# Tuning a three-helix minibinder against a DUF3144 protein

Target, a DUF3144 domain-containing protein from Pseudomonadota: MAEETNQQPQQTQDGAQPQAGTQFPPEFFECVNEYLELTHKQSQKYGERNISLAVLFAAARFNAHVFLTLVKPIDAANERKPFLDYMTTMYRRMLNEHLDGFGEERGIDVGDSELADEYRAAGIKIGRLKQDAETAAANQ

Starting binder, 72 residues: SWREKFMKADIQMLLHRLSSLIERYRRDRGKMSPERRERIERRIARLEFIIEELLEELGSPELREAFERVLQ

In silico complex, binder last:
Amino acid sequence: MAEETNQQPQQTQDGAQPQAGTQFPPEFFECVNEYLELTHKQSQKYGERNISLAVLFAAARFNAHVFLTLVKPIDAANERKPFLDYMTTMYRRMLNEHLDGFGEERGIDVGDSELADEYRAAGIKIGRLKQDAETAAANQ
Amino acid sequence: SWREKFMKADIQMLLHRLSSLIERYRRDRGKMSPERRERIERRIARLEFIIEELLEELGSPELREAFERVLQ
């Protein structure tokens, strides 16, 4: 599921691309790859289950630090629960995306997301994209 | 605020992934099996739903404009 067909977008003059606020810099994916390479090497030595736990521990520790860097100390207690709720929800979404991506890539039936029915009901925009593709094909 | 910073980065990553899936869908739709096409369509719908919810909460006109551009 690599998005690295080297569409490193031209970081400039991107009339056809989202604004800079919607793109990660190329260095972000280099960092992600460095982490993944490290987890692979460590998993060979220590086992995948141990490294899975270690990665989660490190991520939680680092993000707790970042939260406390960003929040005013007087607000920390009140902002703790909203932060925890948001971060766990975000991580769950990332897991769902990677499970779907790996399932497609590897030909494994990983089942449906628990939100599949909600997406179907809200799929006005997916219906639009599907409709646009059918219209384009008809107009060829 | 932490919310603005984390949510902005979150939406930016979701938009990146959505753009990649839409590009694949438009490029390869005619060559996909019906089962693969349906799976990609569900992934696209899920991302659209999540981004819409986050934008309603965050209220960023800049990111909303980017979202509409990705859907074009």

The site begins with a hydrophobic patch, including target F24, F28, F67, L70, F83 and Y86, which binder helix 1 covers. Helix 2 faces an acidic stripe of target E97, D100 and E104 and reaches a flank around target I126 to K130. Helix 3 touches the edges.

All structures and binding effects here are computed predictions, not measurements. Each step is compared with the parent sequence, the best design so far, which is replaced only when a variant is predicted to improve on it.

## Helix 2 between the flank and the acidic stripe

Step 1. Binder E41 rests against target I126 and K130. If we introduce E41S, does binding go down?

Prediction: No, it holds steady, and the parent sequence stays. S41 makes no lasting contact, while binder R36 settles against target E104 and binder I44 against target L129. The glutamate's contacts seem dispensable.

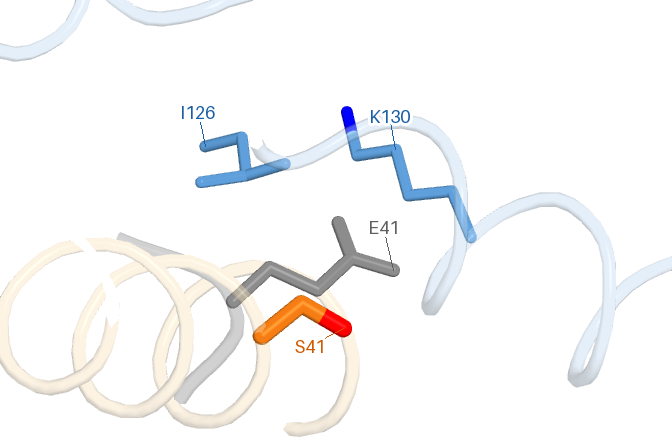
E41S beside target I126 and K130, with the old side chain gray, the new one orange and target residues blue. Dashes in these pictures mark polar contacts in a single prediction; some don't hold up in repeat predictions, and the text doesn't count them.

Step 2. Binder S20, in helix 1, has no lasting target contact, and E41 still meets target I126 and K130. Is S20G/E41Q a stronger binder, a weaker one, or no different?

Prediction: A stronger binder, and the new parent sequence. Neither new residue holds a steady contact, but the binder repositions, bringing its R36 and R39 against target E104. The gain may come from that repositioning, and neither substitution can be credited alone.

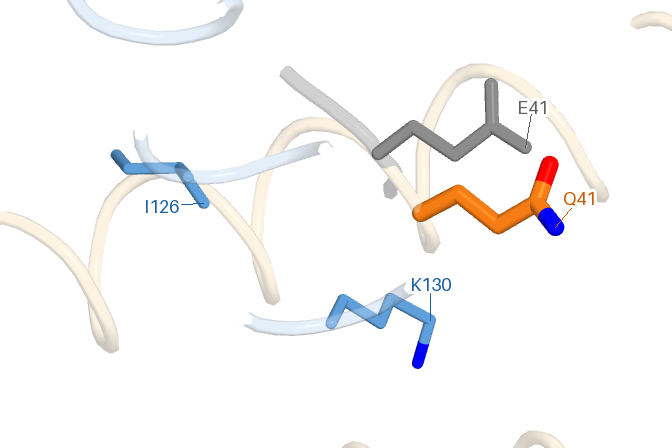
E41Q with target I126 and K130.

Step 3. Binder R39 forms a salt bridge with target E104. How would R39H change the interaction?

Prediction: It would strengthen it, so R39H is carried forward. H39 hydrogen-bonds to the backbone of target D100 and lies against D100 and E104, while binder R43 picks up a salt bridge to E104. The compact ring probably fits the target helix closely and leaves the acid available to R43.

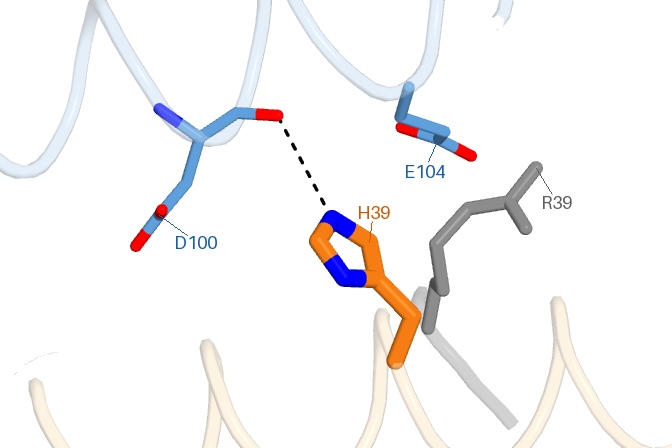
R39H with target D100 and E104.

## The flank around target R128

Step 4. Binder R26, in helix 1, touches and hydrogen-bonds to target Q131. Does R26F affect binding?

Prediction: It doesn't appear to, and the parent sequence stands. F26 lies against target R128, L129 and D132, and binder Y25 hydrogen-bonds to D132. Exchanging a polar contact for aromatic packing seems an even trade.

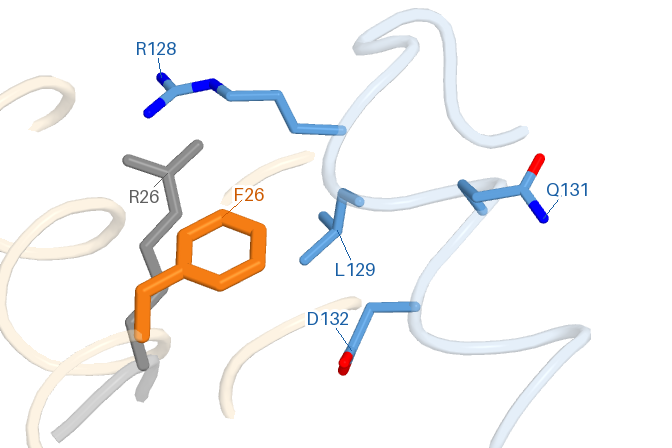
R26F with target R128, L129, Q131 and D132.

Step 5. Binder E48, in helix 2, forms a salt bridge with target R128. Which binds more strongly, E48K or the parent sequence?

Prediction: The parent sequence. K48 finds no steady partner, and the binder shifts. The likely cost is the loss of an acid that complements target R128, perhaps compounded by repulsion.

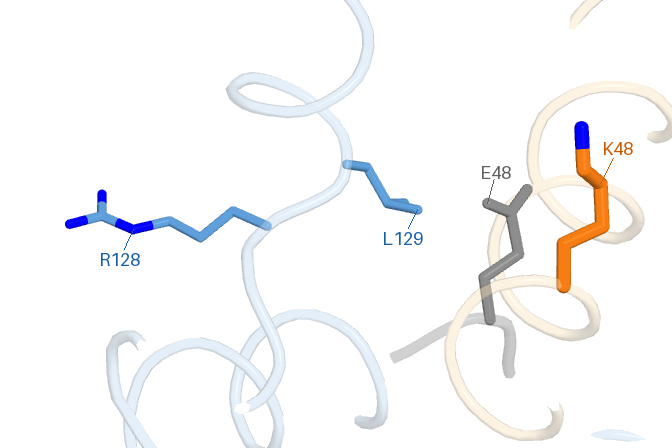
E48K with target R128 and L129.

Step 6. Binder A45, in helix 2, only grazes target I124 and I126. Does binding go down with A45I?

Prediction: Yes, it drops, so alanine stays. I45 merely brushes target G127, and new contacts elsewhere, such as binder R46 with target L115, do not compensate. There may be too little room beside this loop for a larger side chain.

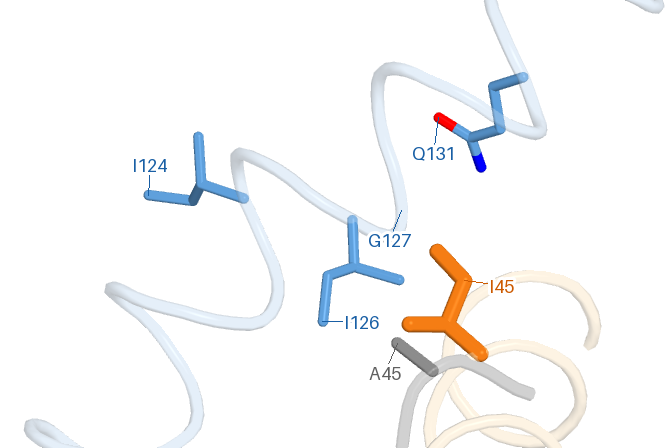
A45I with target I124, I126, G127 and Q131.

## Across the central stripe and out to the edges

Step 7. Binder L21, in helix 1, makes faint contact with target E97. Does L21F belong under stronger, weaker or unchanged?

Prediction: Unchanged, so it is not kept. F21 is just as remote from E97. Binder R43 and R46 gain polar contacts there, but binder H39 loses its backbone hydrogen bond and helix 1 loses some packing. These changes may cancel.

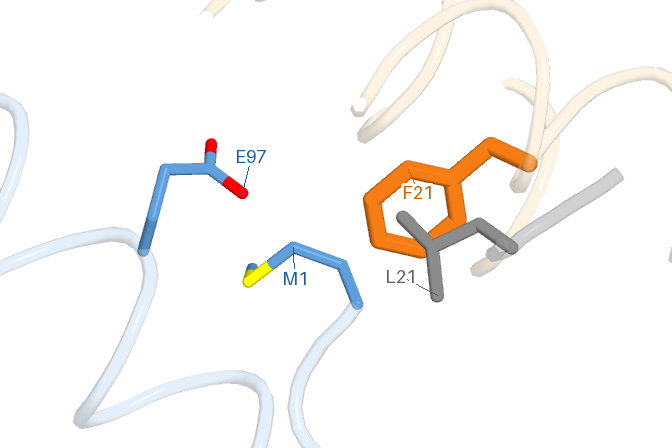
L21F with target M1 and E97.

Step 8. Binder R43 forms salt bridges with target E97 and E104 and rests on D100. What would R43K do to the interaction?

Prediction: It would weaken it, and R43 stays. K43 hardly reaches E104, the binder moves, and binder R24 loses its salt bridge and H39 its backbone hydrogen bond. Charge alone seems insufficient: arginine's broad guanidinium group can span neighboring acids more readily than lysine's amine.

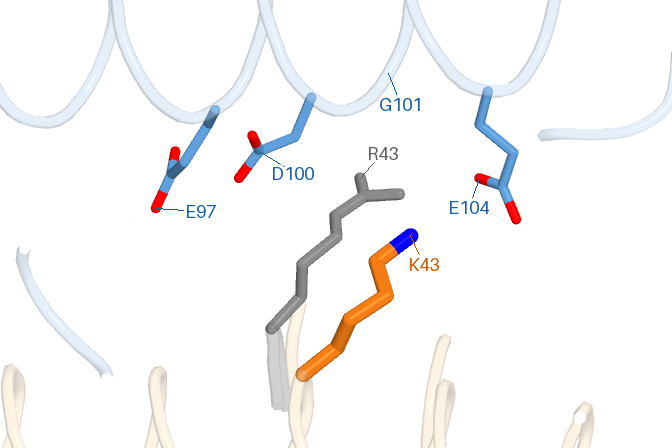
R43K with target E97, D100, G101 and E104.

Step 9. Binder Q12, in helix 1, hydrogen-bonds to the backbone of target G21 and touches T22 and F24. Does Q12I make a difference to binding?

Prediction: Apparently not, and the parent sequence remains. I12 gives up the hydrogen bond but lies along target T22, Q23 and F24, and binder A9 also reaches F24. Nonpolar packing plausibly replaces the lost bond.

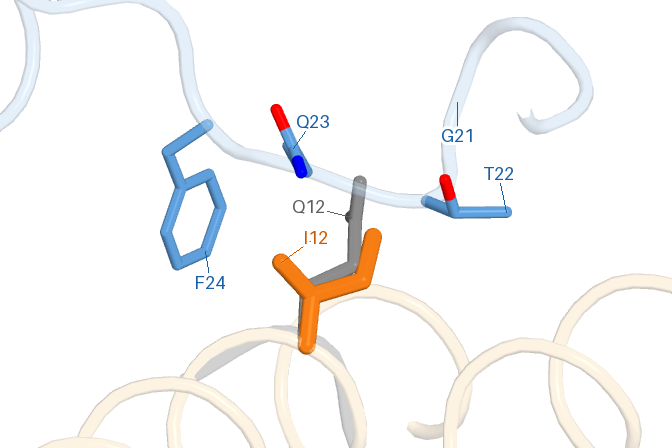
Q12I with target G21, T22, Q23 and F24.

Step 10. Binder A45 sits lightly against target I124 and I126. How does A45L rank against the parent sequence?

Prediction: The parent sequence binds more strongly. L45 does press against target G127, but binder Q41 loses a contact it makes with target I126 in the parent. Leucine suits helices well, so its sharing isoleucine's result points toward bulk as the problem.

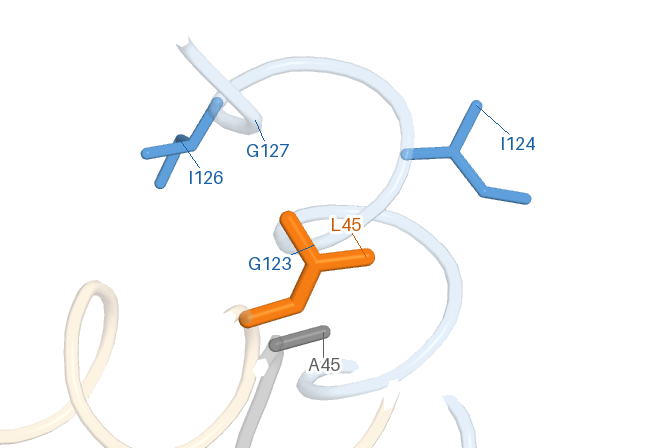
A45L with target G123, I124, I126 and G127.

Step 11. Binder K5, in helix 1, lies against target L70. If we introduce K5F, does binding fall?

Prediction: Yes, it falls, and K5 is retained. F5 reaches both target V66 and L70, but the binder shifts and its Q41 leaves target I126. The local contacts look favorable and do not explain the loss; the ring may disturb how the binder sits.

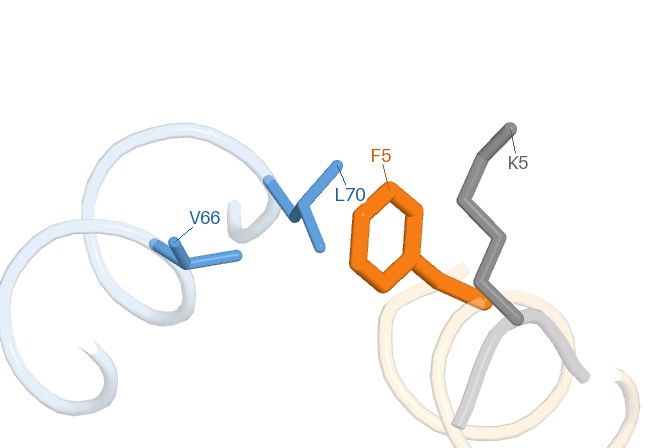
K5F with target V66 and L70.

Step 12. Binder R69, in helix 3, skims target Q19 and T22. Sort R69Y: stronger, weaker or no change?

Prediction: No change, so the parent sequence stays. The binder shifts, and Y69 meets target A16, Q17 and P18, hydrogen-bonding to Q17. This stretch of the target's N-terminal region is probably flexible, so contacts there may add little.

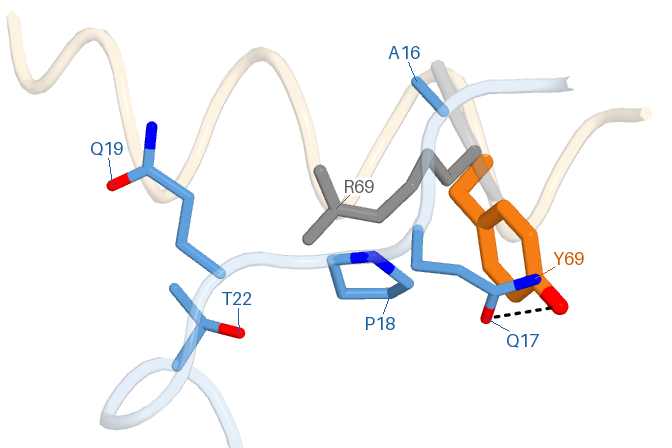
R69Y with target A16, Q17, P18, Q19 and T22.

## The charged positions of helix 2 and their neighbors

Step 13. Binder R42 forms a salt bridge with target D112. How would the charge reversal R42E alter the interaction?

Prediction: It would strengthen it, and R42E joins the parent sequence. E42 pairs with target R120 instead, and binder E68 gains a salt bridge to target R128. With arginines at binder positions 43 and 46, an acid here may also ease crowding of positive charge.

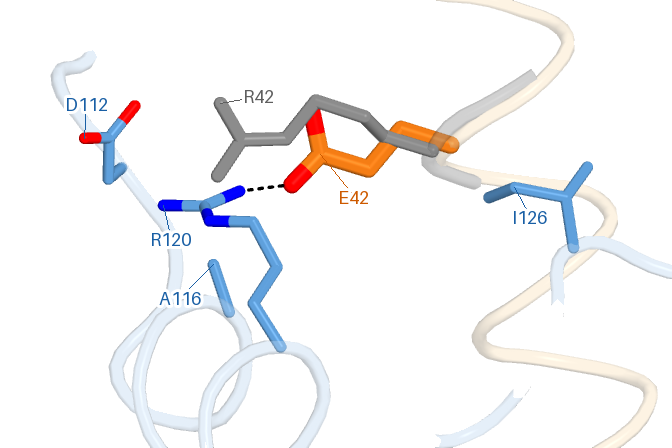
R42E with target D112, A116, R120 and I126.

Step 14. Binder Q12 holds the target's G21 backbone, T22 and F24, while binder R43 spans target E97, D100 and E104. Does Q12H/R43K affect binding?

Prediction: It seems to: binding weakens sharply, and both are discarded. H12 keeps only F24, and K43 only E104. The binder moves, again losing its R24 salt bridge and H39 backbone hydrogen bond. R43K probably contributes, given step 8, but the share due to Q12H is unknown.

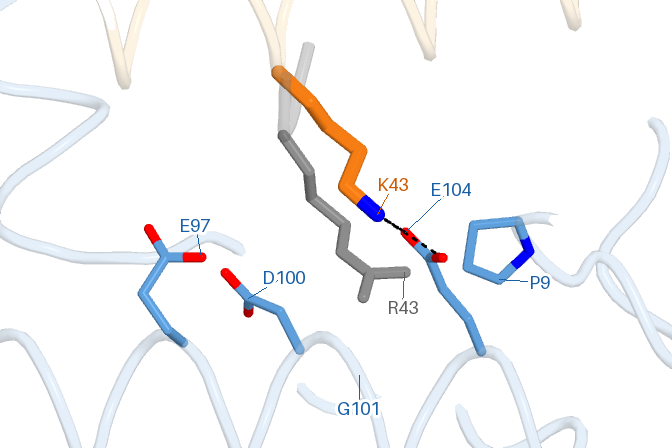
R43K with target P9, E97, D100, G101 and E104.

Step 15. In the current parent sequence, binder E48 only brushes target G127 and R128. Which binds more strongly, E48R or the parent?

Prediction: The parent, by a wide margin. R48 has no steady contact, and the binder shifts. Its F6 and D10 gain packing on target Y86, but its E53 loses a salt bridge to target R93 and its L54 leaves target M90. As with lysine, removing the acid may unsettle helix 2.

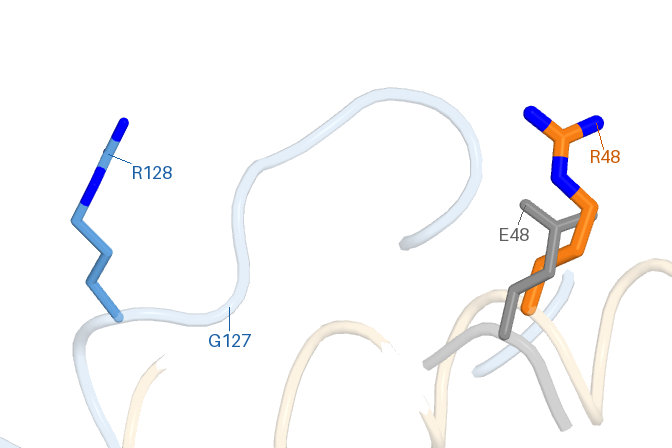
E48R with target G127 and R128.

Step 16. Binder E48 again starts in light contact with target G127 and R128. Does binding go down with the neutral E48A?

Prediction: Yes, it drops steeply, so E48 stays. A48 makes no lasting contact, and the same gains and losses appear as with arginine. Repulsion therefore cannot be the whole explanation. The glutamate itself seems to help position the binder, though its faint direct contacts do not account for so large an effect.

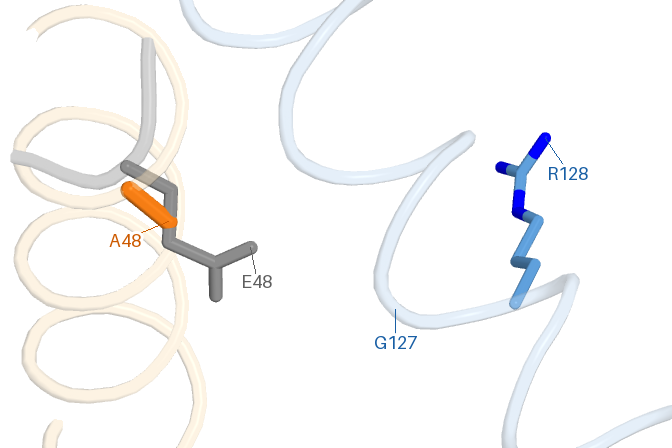
E48A with target G127 and R128.

## Helix 1 and the periphery

Step 17. Binder Q12 engages target G21, T22 and F24, and binder I22 rests on target L129. Is Q12G/I22D stronger, weaker or unchanged?

Prediction: Much weaker, and neither substitution is kept. G12 scarcely meets F24, D22 has no steady partner, and the binder shifts, loosening helix 2. Glycine removes a side chain and aspartate is a poor match for leucine, so either or both could be responsible.

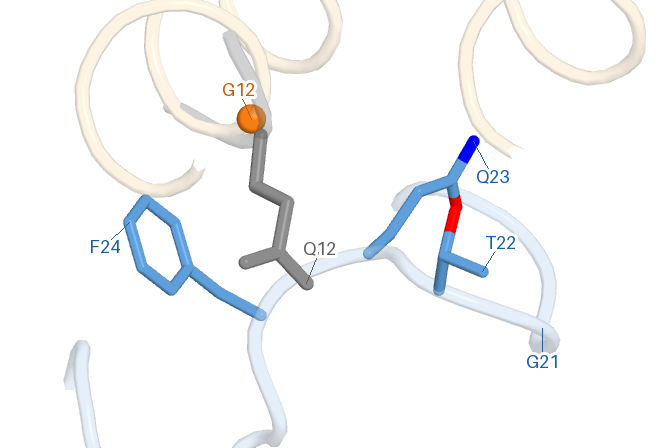
Q12G with target G21, T22, Q23 and F24.

Step 18. Binder R36, in helix 2, lies against target E104 and forms a salt bridge with it. How would R36K change the interaction?

Prediction: It likely wouldn't, and the parent sequence stands. K36 preserves both the packing and the salt bridge. Unlike position 43, this position serves a single acid, for which lysine seems adequate.

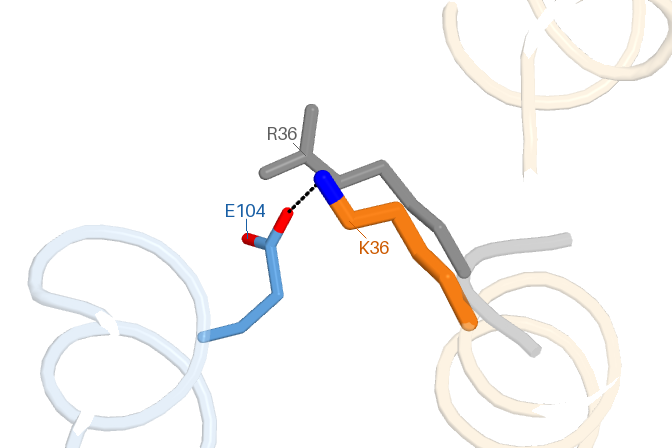
R36K with target E104.

Step 19. Binder R26 now makes only glancing contact with target L129. Does R26K affect binding?

Prediction: It doesn't appear to, so R26 remains. K26 has no lasting target contact. Together with R26F, this suggests a tolerant position that contributes little.

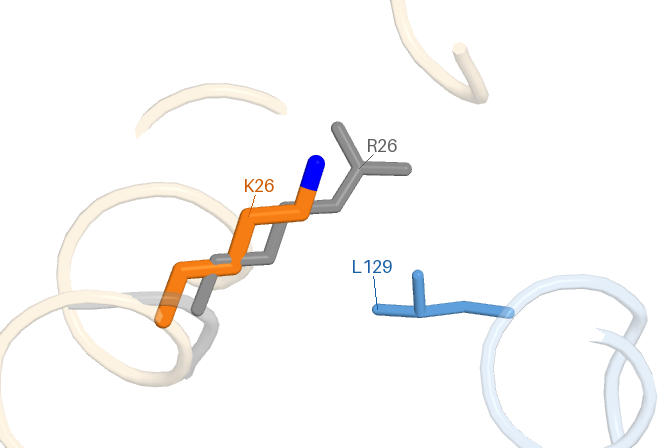
R26K with target L129.

## What this target wants from a binder

The best design carries S20G/R39H/E41Q/R42E. It is predicted to bind far better than the starting binder, with a confidently modelled interface.

Its sequence: SWREKFMKADIQMLLHRLSGLIERYRRDRGKMSPERREHIQERIARLEFIIEELLEELGSPELREAFERVLQ

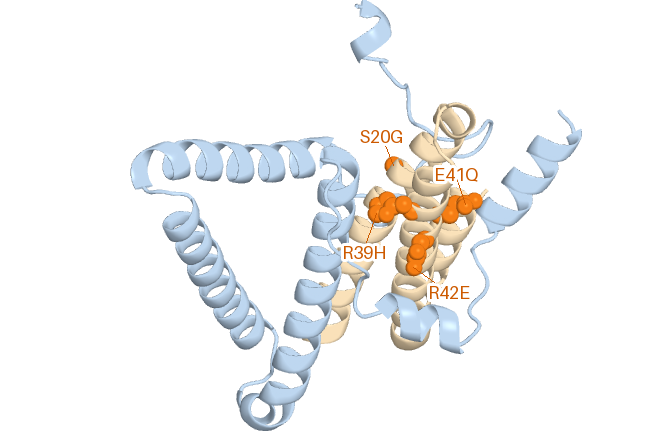
The whole final complex, with the target pale blue, the binder pale orange and side chains that differ from the start as orange spheres.

On the hydrophobic patch, the modelled interface rests on large nonpolar side chains. Binder W2 covers target F67, L70, P82, F83 and Y86; binder F6 meets target V66, F83 and M87; and binder M13 meets target F24, F28 and F29. These positions were not varied, so their importance is inferred from contacts, as is that of binder I22 on target L129, changed only in a pair.

Along the acidic stripe, the predictions favor arginine at binder position 43 and histidine at 39, supported by binder R17, R24 and R46. Either arginine or lysine serves at 36. Toward target R120 and R128 they favor acids, with glutamate at binder positions 42 and 48. They also favor S20G/E41Q as a pair, and a small side chain at 45.

The predictions argue against lysine at 43, bulk at 45, phenylalanine at 5, removing the acid at 48, and combining glycine at 12 with aspartate at 22. Larger or more hydrophobic replacements at binder positions 12, 21, 26 and 69 bring no predicted gain. Overall, they favor matching each local charge and preserving how the binder sits over simply adding contacts.